Designing an antibody Fv against a Planctomycetota helix-turn-helix protein

The starting design is an antibody Fv, with a heavy chain (HC) and a light chain (LC), set against the helical surface of a helix-turn-helix domain-containing protein from Planctomycetota. All structures, and all verdicts on whether binding rises, falls or holds, are computed rather than measured.

Target: MNAWKRWLMQNNADNKLLLNVREAAGLLGISRSFLYELTAKPDFPVPPIQIGAKIMFNKRKWLKWIEMDCPKTREKFEQLQKVGK

Starting design: VH: EVQLQESGPSLVKPSQTLSLTCSVTGDSISIHKLSWIRKFPGNKLEYMGYINYEDNTYYHPSLKSRISITRDTSKNQYYLQLNSVTTEDTATYYCASTLSGVWGAGTTVTVSS VL: DIVLTQSPATLSVTPGDSVSLSCRASQSVILLLHWYQQKSHESPRLLIKYTNELASGIPSRFSGSGSGTDFTLSINSVETEDFGMYFCQQVHLKKYTFGGGTKLEIK

This is the structural model for those sequences.
């Protein structure tokens, strides 16, 4: 168990579930400074996740938000996710 | 459940404009993002463009000068217009809801004299 | 422009085999990569979105993986209903492209 868990933690495969600020901003082609400003709004669609001193973002939600053309509010993002259900 | 169906002519002459309609049932298109995709003989797919819920469009650069994608939310329909067609535009044309992943059945269009 | 290269072009297998289909991007693609299936006489359907998220109603024998330039669709124990065409699709800075496809056929 410990060796298998260690292998998984050492692997940079697609099991990464979170994006750091640099990665999230890179996907949008914007600066980290602008990302901090954008995600500080209370109704931002993909809320930051605090892990210790770092903020991170759910990768799957971030990618969905981008493919849905970056809706400005959480309400709109949730509405768009119901399409076809 | 959402369903899409393409309709339009099966034969178009070179230099004419190809006009297709995508009719949507099962949901209002006011919150959808719709793509047009075509499949050439030989099973090659080409993404042509989209229109989103804000009427913003994207067109593939190779088609940009001759493609138009529009919609009418009151009719629950999307439209594709492709000007100045050649025999190289012969393909099966699909509409697909980007957000739901649902595709229409496709309509085959032949461009021939 | 990003080119998606799918290999092999044709894969001949016996039902029950496990297979992997490759999609390679000409430059790094951050995980807006989707997989579609098109069976004979049917419209395409979405199988996998965002590299590894199974679409609604898709059997668990399908899975996706990959990062950067190399992406894989895996089918564990191919069933007779799985034969057909498989396409990868990516979105990069609002530009959408498809791979050339892989035909999965009965041996």
């Amino acid at each position: 168990m410990n060796a298998w868990k260690r292998w998984l933690m050492q692997n940079n495969a697609d099991n990464k579930l979170l994006l750091n600020v640099r990665e999230a901003a890179g996907l949008l082609g914007i600066s980290r400074s602008f990302l901090y400003e954008l995600t500080a709004k209370p109704d931002f669609p993909v809320p930051p996740i605090q892990i210790g001193a770092k903020i991170m973002f759910n990768k799957r939600k971030w990618l969905k938000w981008i493919e849905m053309d970056c809706p400005k509010t959480r309400e709109k993002f949730e509405q768009l996710q119901k399409v076809g259900k | 459940e959402v369903q899409l169906q393409e309709s339009g002519p099966s034969l178009v002459k070179p230099s004419q404009t190809l006009s297709l309609t995508c009719s949507v049932t099962g949901d209002s298109i006011s919150i959808h993002k719709l793509s047009w995709i075509r499949k050439f003989p030989g099973n090659k797919l080409e993404y042509m463009g989209y229109i989103n819920y804000e009427d913003n469009t994207y067109y593939h650069p190779s088609l940009k000068s001759r493609i138009s994608i529009t919609r009418d939310t009151s009719k629950n329909q999307y439209y594709l217009q492709l000007n100045s067609v050649t025999t190289e535009d012969t393909a099966t044309y699909y509409c697909a809801s980007t957000l739901s992943g649902v595709w229409g059945a496709g309509t085959t269009v032949t461009v021939s004299s | 422009d990003i080119v998606l290269t799918q290999s092999p072009a044709t894969l001949s297998v016996t039902p029950g085999d496990s297979v992997s289909l490759s999609c390679r991007a000409s430059q790094s693609v951050i995980l807006l990569l989707h997989w579609y299936q098109q069976k004979s006489h049917e419209s395409p359907r979405l199988l996998i979105k965002y590299t590894n998220e199974l679409a609604s109603g898709i059997p668990s024998r399908f899975s996706g993986s990959g990062s950067g330039t190399d992406f894989t669709l895996s089918i564990n124990s191919v069933e007779t209903e799985d034969f057909g065409m498989y396409f990868c699709q990516q979105v990069h800075l609002k530009k959408y492209t498809f791979g050339g496809g892989t035909k999965l056929e009965i041996k």

Numbering is sequential along each chain. Binder residues are marked HC or LC, and unmarked residues are the target's. In the starting model, LC Tyr50 lies against Leu63, Lys64 and Glu67, while LC Glu53 pairs with Arg60. HC Lys33 pairs with Asp69, HC Tyr53 rests on Lys76 and Leu80, and HC Ile31, His32 and Leu99 touch Val83. Each trial is compared with the parent sequence, the best design so far.

1. Does binding go up, down or stay flat after HC isoleucine 31 to asparagine, HC tyrosine 53 to serine and LC valine 91 to glutamate? Down, by prediction, with no reliable pose. In the parent, HC Ile31 touches Val83, HC Tyr53 anchors near Leu80, and LC Val91 has no steady partner. Losing hydrophobic surface may hurt, but the effects cannot be separated.

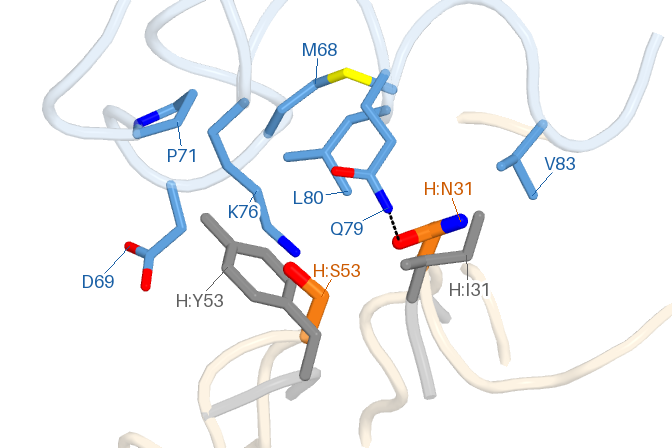
HC isoleucine 31 to asparagine and tyrosine 53 to serine near Met68, Leu80 and Val83, with old side chains gray, new ones orange and target residues blue. Dashes in these pictures mark polar contacts in a single prediction; the discussion ignores those that don't recur across predictions.

2. How does LC leucine 32 to phenylalanine rate as a modification? Harmful to binding, the prediction says. Both side chains in this first LC loop touch Leu63, and LC Tyr50 even gains a backbone hydrogen bond to Arg60, so the contacts do not explain the decline.

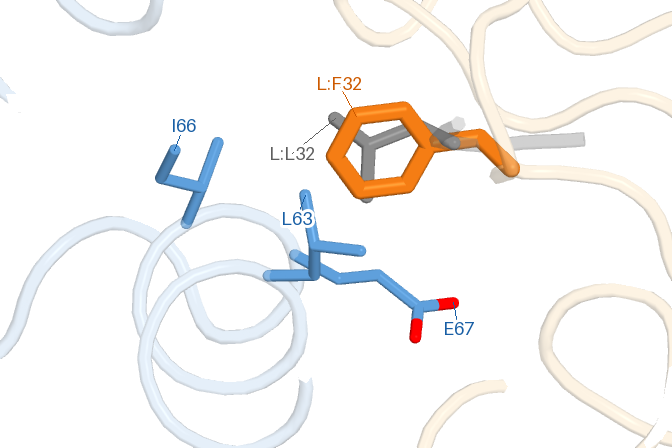
LC leucine 32 to phenylalanine beside Leu63, Ile66 and Glu67.

3. How does the HC tyrosine 53 to valine variant compare with the parent sequence? Its predicted affinity falls short, and its placement is uncertain. The tyrosine, in the second HC loop, hydrogen-bonds to the Met68 backbone and rests on Lys76 and Leu80. Valine probably lacks both the reach and the polar tip this site needs.

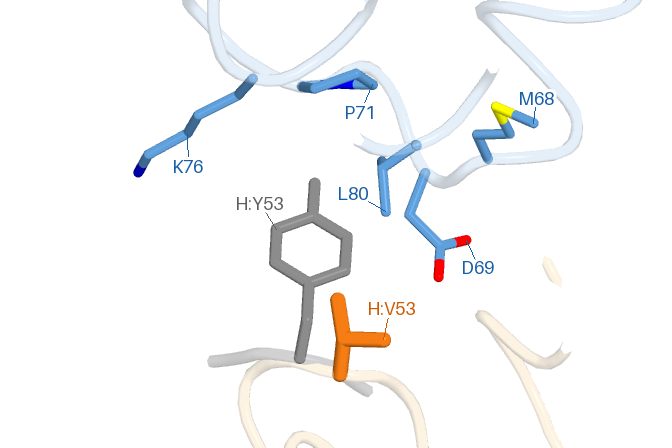
HC tyrosine 53 to valine near Met68, Lys76 and Leu80.

4. Which way does binding move after HC leucine 99 to asparagine? Up, in the model, and this becomes the parent sequence. In the third HC loop, leucine touches Met68 and Val83. Asparagine keeps Val83 and trades Met68 for a hydrogen bond to the Leu80 backbone, suggesting that a small polar group suits this spot.

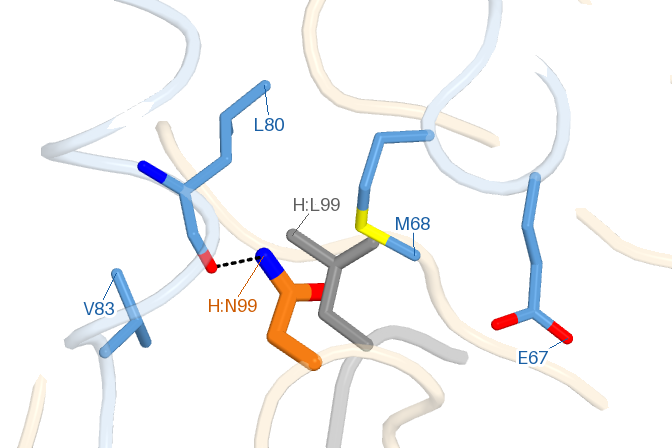
HC leucine 99 to asparagine among Met68, Leu80 and Val83.

5. How would you rate HC asparagine 99 to aspartate, LC isoleucine 30 to glutamate and LC histidine 92 to lysine? Beneficial, by prediction, and all are carried forward. The pose shifts. LC position 30, without a steady partner in the parent, now pairs with Lys59 and touches Leu63, while HC Lys33 gains a salt bridge to Glu67. These gains may outweigh the loss of the Leu80 hydrogen bond and the like charges that put HC Asp99 near Glu67 and LC Glu30 near Asp14. LC position 92 has no steady contact either way.

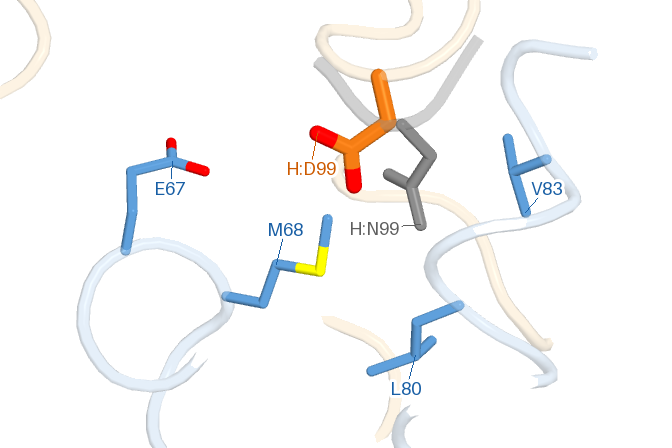
HC asparagine 99 to aspartate near Glu67, Leu80 and Val83.

6. How does LC tyrosine 50 to leucine compare in affinity? It is predicted to trail the parent. Leucine, in the second LC loop, keeps the Lys64 contact and the backbone bond to Arg60, but neither touches nor hydrogen-bonds to Glu67. LC Tyr96 also loses its bond to Glu67, which plausibly leaves that carboxylate short of partners.

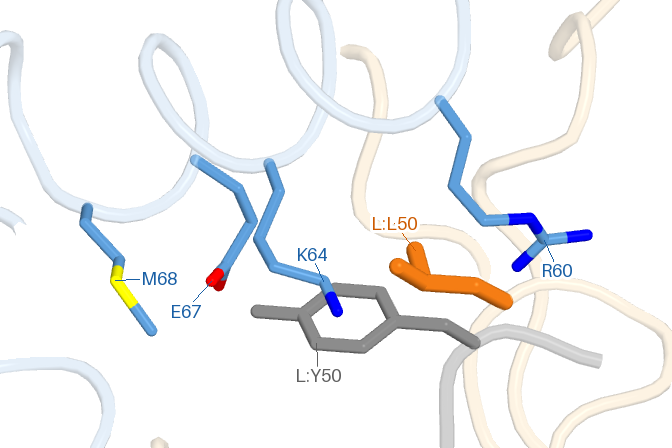
LC tyrosine 50 to leucine beside Arg60, Lys64 and Glu67.

7. Is binding up, down or flat after HC lysine 33 to arginine, LC asparagine 52 to aspartate and LC tyrosine 96 to arginine? Up, as computed, giving a new parent sequence. HC Arg33 keeps the salt bridges to Glu67 and Asp69 and adds close contact with Glu67 and Met68. Hydrogen bonds become salt bridges between LC Asp52 and Arg60 and between LC Arg96 and Glu67. Better charge matching is a likely cause, though no substitution is isolated.

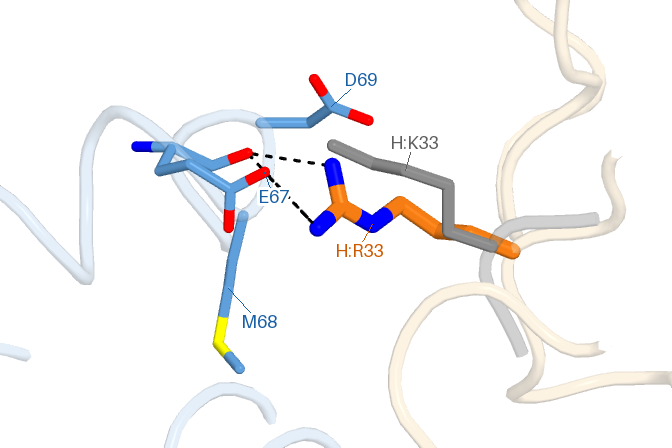
HC lysine 33 to arginine beside Glu67, Met68 and Asp69.

8. What rating goes to HC arginine 33 to methionine, HC tyrosine 50 to asparagine and HC tyrosine 53 to isoleucine? Very harmful to predicted binding. Methionine touches Asp69 but cannot form the arginine's salt bridges. Both tyrosines' hydrogen bonds to Asp69 disappear, and HC Ile53 only grazes Lys76. The acidic patch appears to need these charged and polar partners.

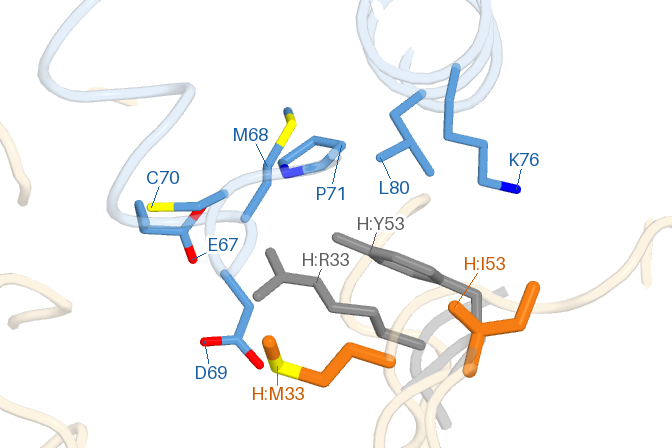
HC arginine 33 to methionine and tyrosine 53 to isoleucine around Glu67, Asp69 and Lys76.

9. How does a variant with HC aspartate 99 to leucine, LC glutamate 30 to valine and LC valine 91 to threonine compare? Its expected affinity falls far short. LC Val30 keeps Leu63 but loses the Lys59 salt bridge, and HC Leu99 merely brushes Gly84. Removing the like charge near Glu67 and adding a hydrogen bond to it from LC Thr91 apparently do not compensate.

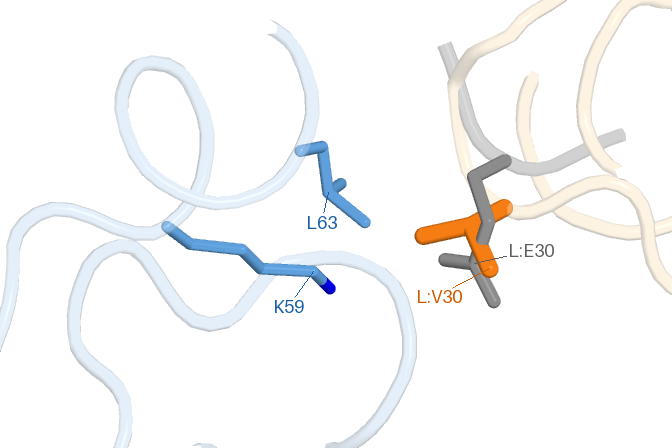
LC glutamate 30 to valine beside Lys59 and Leu63.

10. Where does binding go after LC leucine 31 to isoleucine? It stays flat in the prediction, and the parent is kept. Leucine rests on Arg60 and Leu63, whereas its isomer only skims them, so a snug fit here seems dispensable.

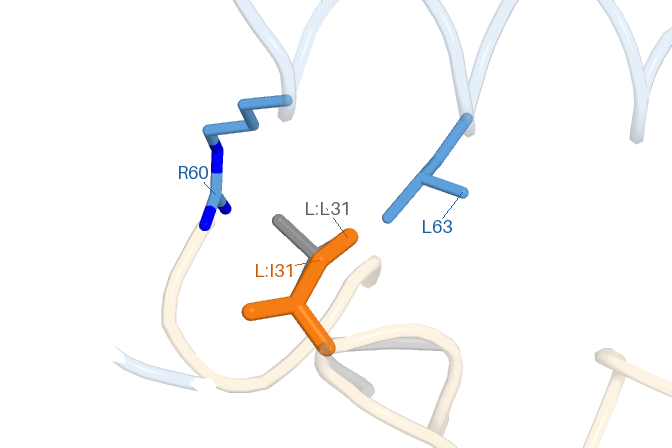
LC leucine 31 to isoleucine near Arg60 and Leu63, with the old binder laid onto the new pose.

11. How do HC isoleucine 31 to serine, HC histidine 32 to asparagine and LC aspartate 52 to asparagine rate together? Neutral, by prediction, so the parent stands. HC position 31 exchanges contact with Gln79 and Val83 for a backbone hydrogen bond to Lys76. HC Asn32 keeps Val83 and bonds to Gln79, while the LC salt bridge to Arg60 reverts to a hydrogen bond. Gains and losses may cancel.

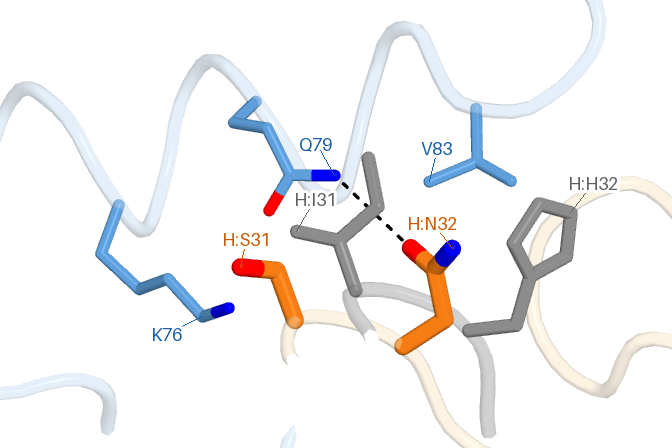
HC isoleucine 31 to serine and histidine 32 to asparagine near Lys76, Gln79 and Val83.

12. Against the parent, how do HC arginine 33 to tyrosine, HC serine 100 to arginine and LC tyrosine 50 to isoleucine fare? Far worse in modelled affinity, with no dependable pose. The substitutions remove side chains that hold Glu67 from both chains and put a bulky charge where serine touches Val83. Any of these could contribute.

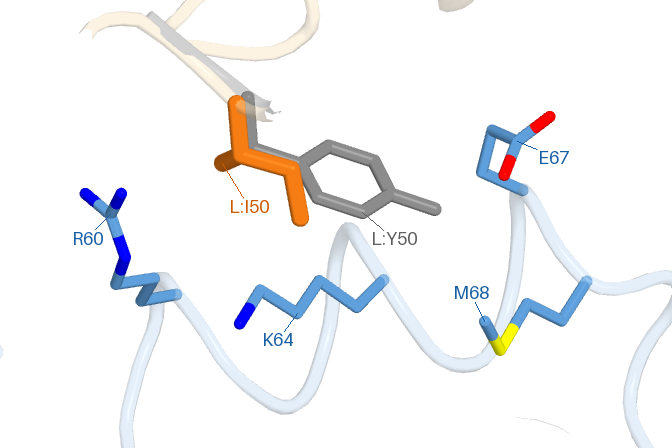
LC tyrosine 50 to isoleucine near Lys64 and Glu67, with the variant laid onto the earlier design's pose.

13. Does binding rise, fall or hold after HC asparagine 52 to tyrosine, LC leucine 32 to glutamate and LC tyrosine 50 to glutamate? It is predicted to fall sharply, and the model settles on no clear arrangement. Both replaced LC residues touch Glu67 in the parent, so glutamates there would probably repel it. The asparagine that hydrogen-bonds to Asp69 is also gone.

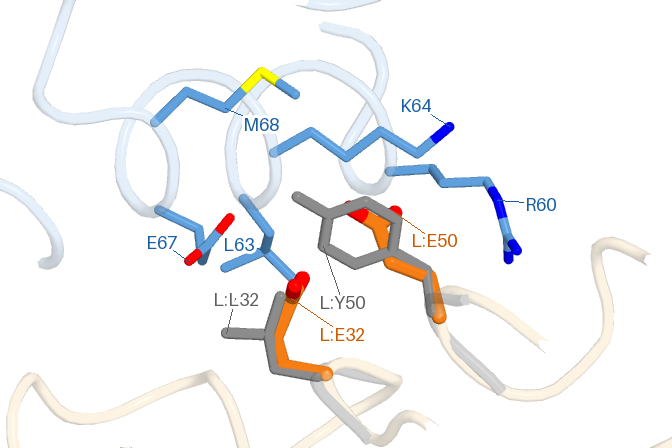
LC tyrosine 50 and leucine 32 to glutamate near Leu63 and Glu67, with the variant laid onto the earlier design's pose.

14. How should HC glutamate 54 to aspartate be rated? Neutral, as computed, and it is not adopted. The shorter acid loses the salt bridge to Lys72 and only grazes Lys76, suggesting that this bridge contributes little.

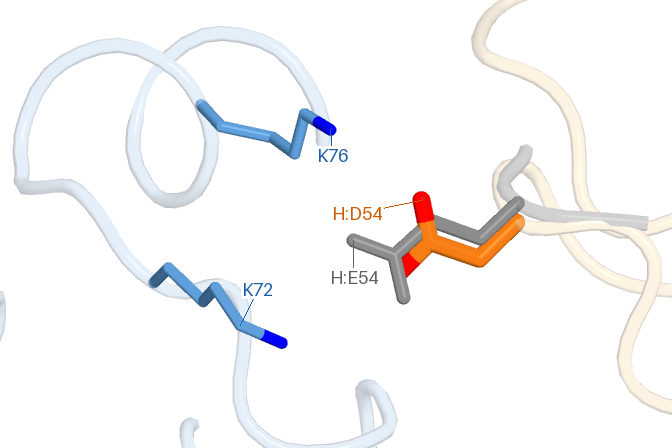
HC glutamate 54 to aspartate near Lys72 and Lys76.

15. How does the variant with HC histidine 32 to phenylalanine, HC asparagine 52 to arginine and HC tyrosine 53 to asparagine measure up? It falls short in predicted affinity. As the pose shifts, HC Phe32 moves from Val83 to Met68 and Leu80, and HC Arg52 turns a hydrogen bond with Asp69 into a salt bridge. HC Asn53, however, finds no steady partner, consistent with the tyrosine's importance in trial 3.

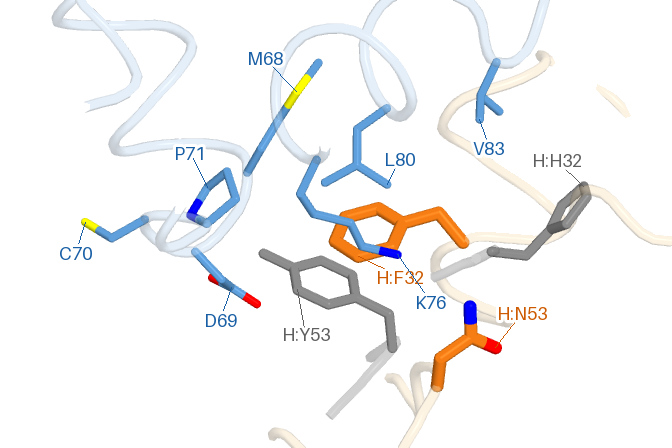
HC tyrosine 53 to asparagine and histidine 32 to phenylalanine near Met68, Asp69, Leu80 and Val83.

16. Is binding up, down or flat after HC tyrosine 50 to leucine, LC tyrosine 50 to lysine and LC aspartate 52 to serine? Far down, the model predicts. HC Leu50 lets go of Asp69, and LC Ser52 of Arg60. LC Lys50 pairs with Glu67 but sits near the like charge of Lys64, and in the shifted pose HC Arg33 loses its Glu67 salt bridge. The new pairing seems a poor exchange.

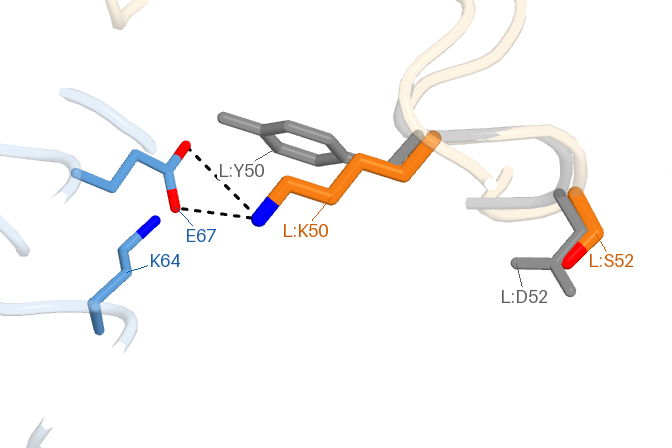
LC tyrosine 50 to lysine and aspartate 52 to serine near Lys64 and Glu67, with the old binder laid onto the new pose.

17. What is the verdict on HC glutamate 54 to serine, HC aspartate 99 to arginine and LC lysine 94 to methionine? Very harmful to expected binding. The salt bridges from HC position 54 to Lys72 and LC position 94 to Asp69 vanish. HC Arg99 reaches Leu80 and the Gln79 backbone, but HC Ser100 leaves Val83. Trial 14 tolerates losing the Lys72 bridge, so the other changes are likelier causes.

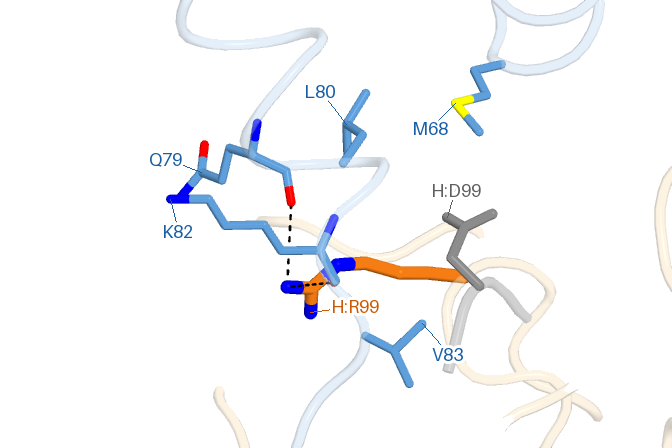
HC aspartate 99 to arginine near Gln79, Leu80 and Val83.

The best design comes from trial 7. It is predicted to bind far better than the start, with a confidently modelled interface, and its new residues are HC Arg33 and Asp99 and LC Glu30, Asp52, Lys92 and Arg96.

Final design: VH: EVQLQESGPSLVKPSQTLSLTCSVTGDSISIHRLSWIRKFPGNKLEYMGYINYEDNTYYHPSLKSRISITRDTSKNQYYLQLNSVTTEDTATYYCASTDSGVWGAGTTVTVSS VL: DIVLTQSPATLSVTPGDSVSLSCRASQSVELLLHWYQQKSHESPRLLIKYTDELASGIPSRFSGSGSGTDFTLSINSVETEDFGMYFCQQVKLKKRTFGGGTKLEIK

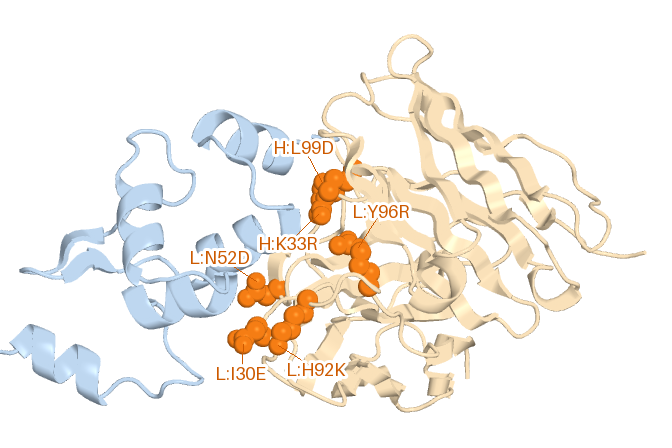
The whole final complex, with the target pale blue, the binder pale orange and side chains that differ from the start as orange spheres.

The predictions favor a binder that surrounds Glu67 and Asp69 with positive charges and hydrogen-bond donors: HC Arg33, Tyr50 and Asn52, and LC Lys94 and Arg96. They also favor acids at LC positions 30, 52 and 53, facing Lys59, Arg60 and Lys64. Most of this evidence comes from combined substitutions. Single substitutions more directly support tyrosine at HC 53 and LC 50, where a ring and hydroxyl can both pack and hydrogen-bond, leucine over phenylalanine at LC 32, and a small polar residue over leucine at HC 99. HC positions 31 and 54 and LC position 31 appear more forgiving. The predictions argue against replacing those key tyrosines with aliphatic side chains, stripping partners from the acidic patch, or placing acids at LC 32 and 50 beside Glu67.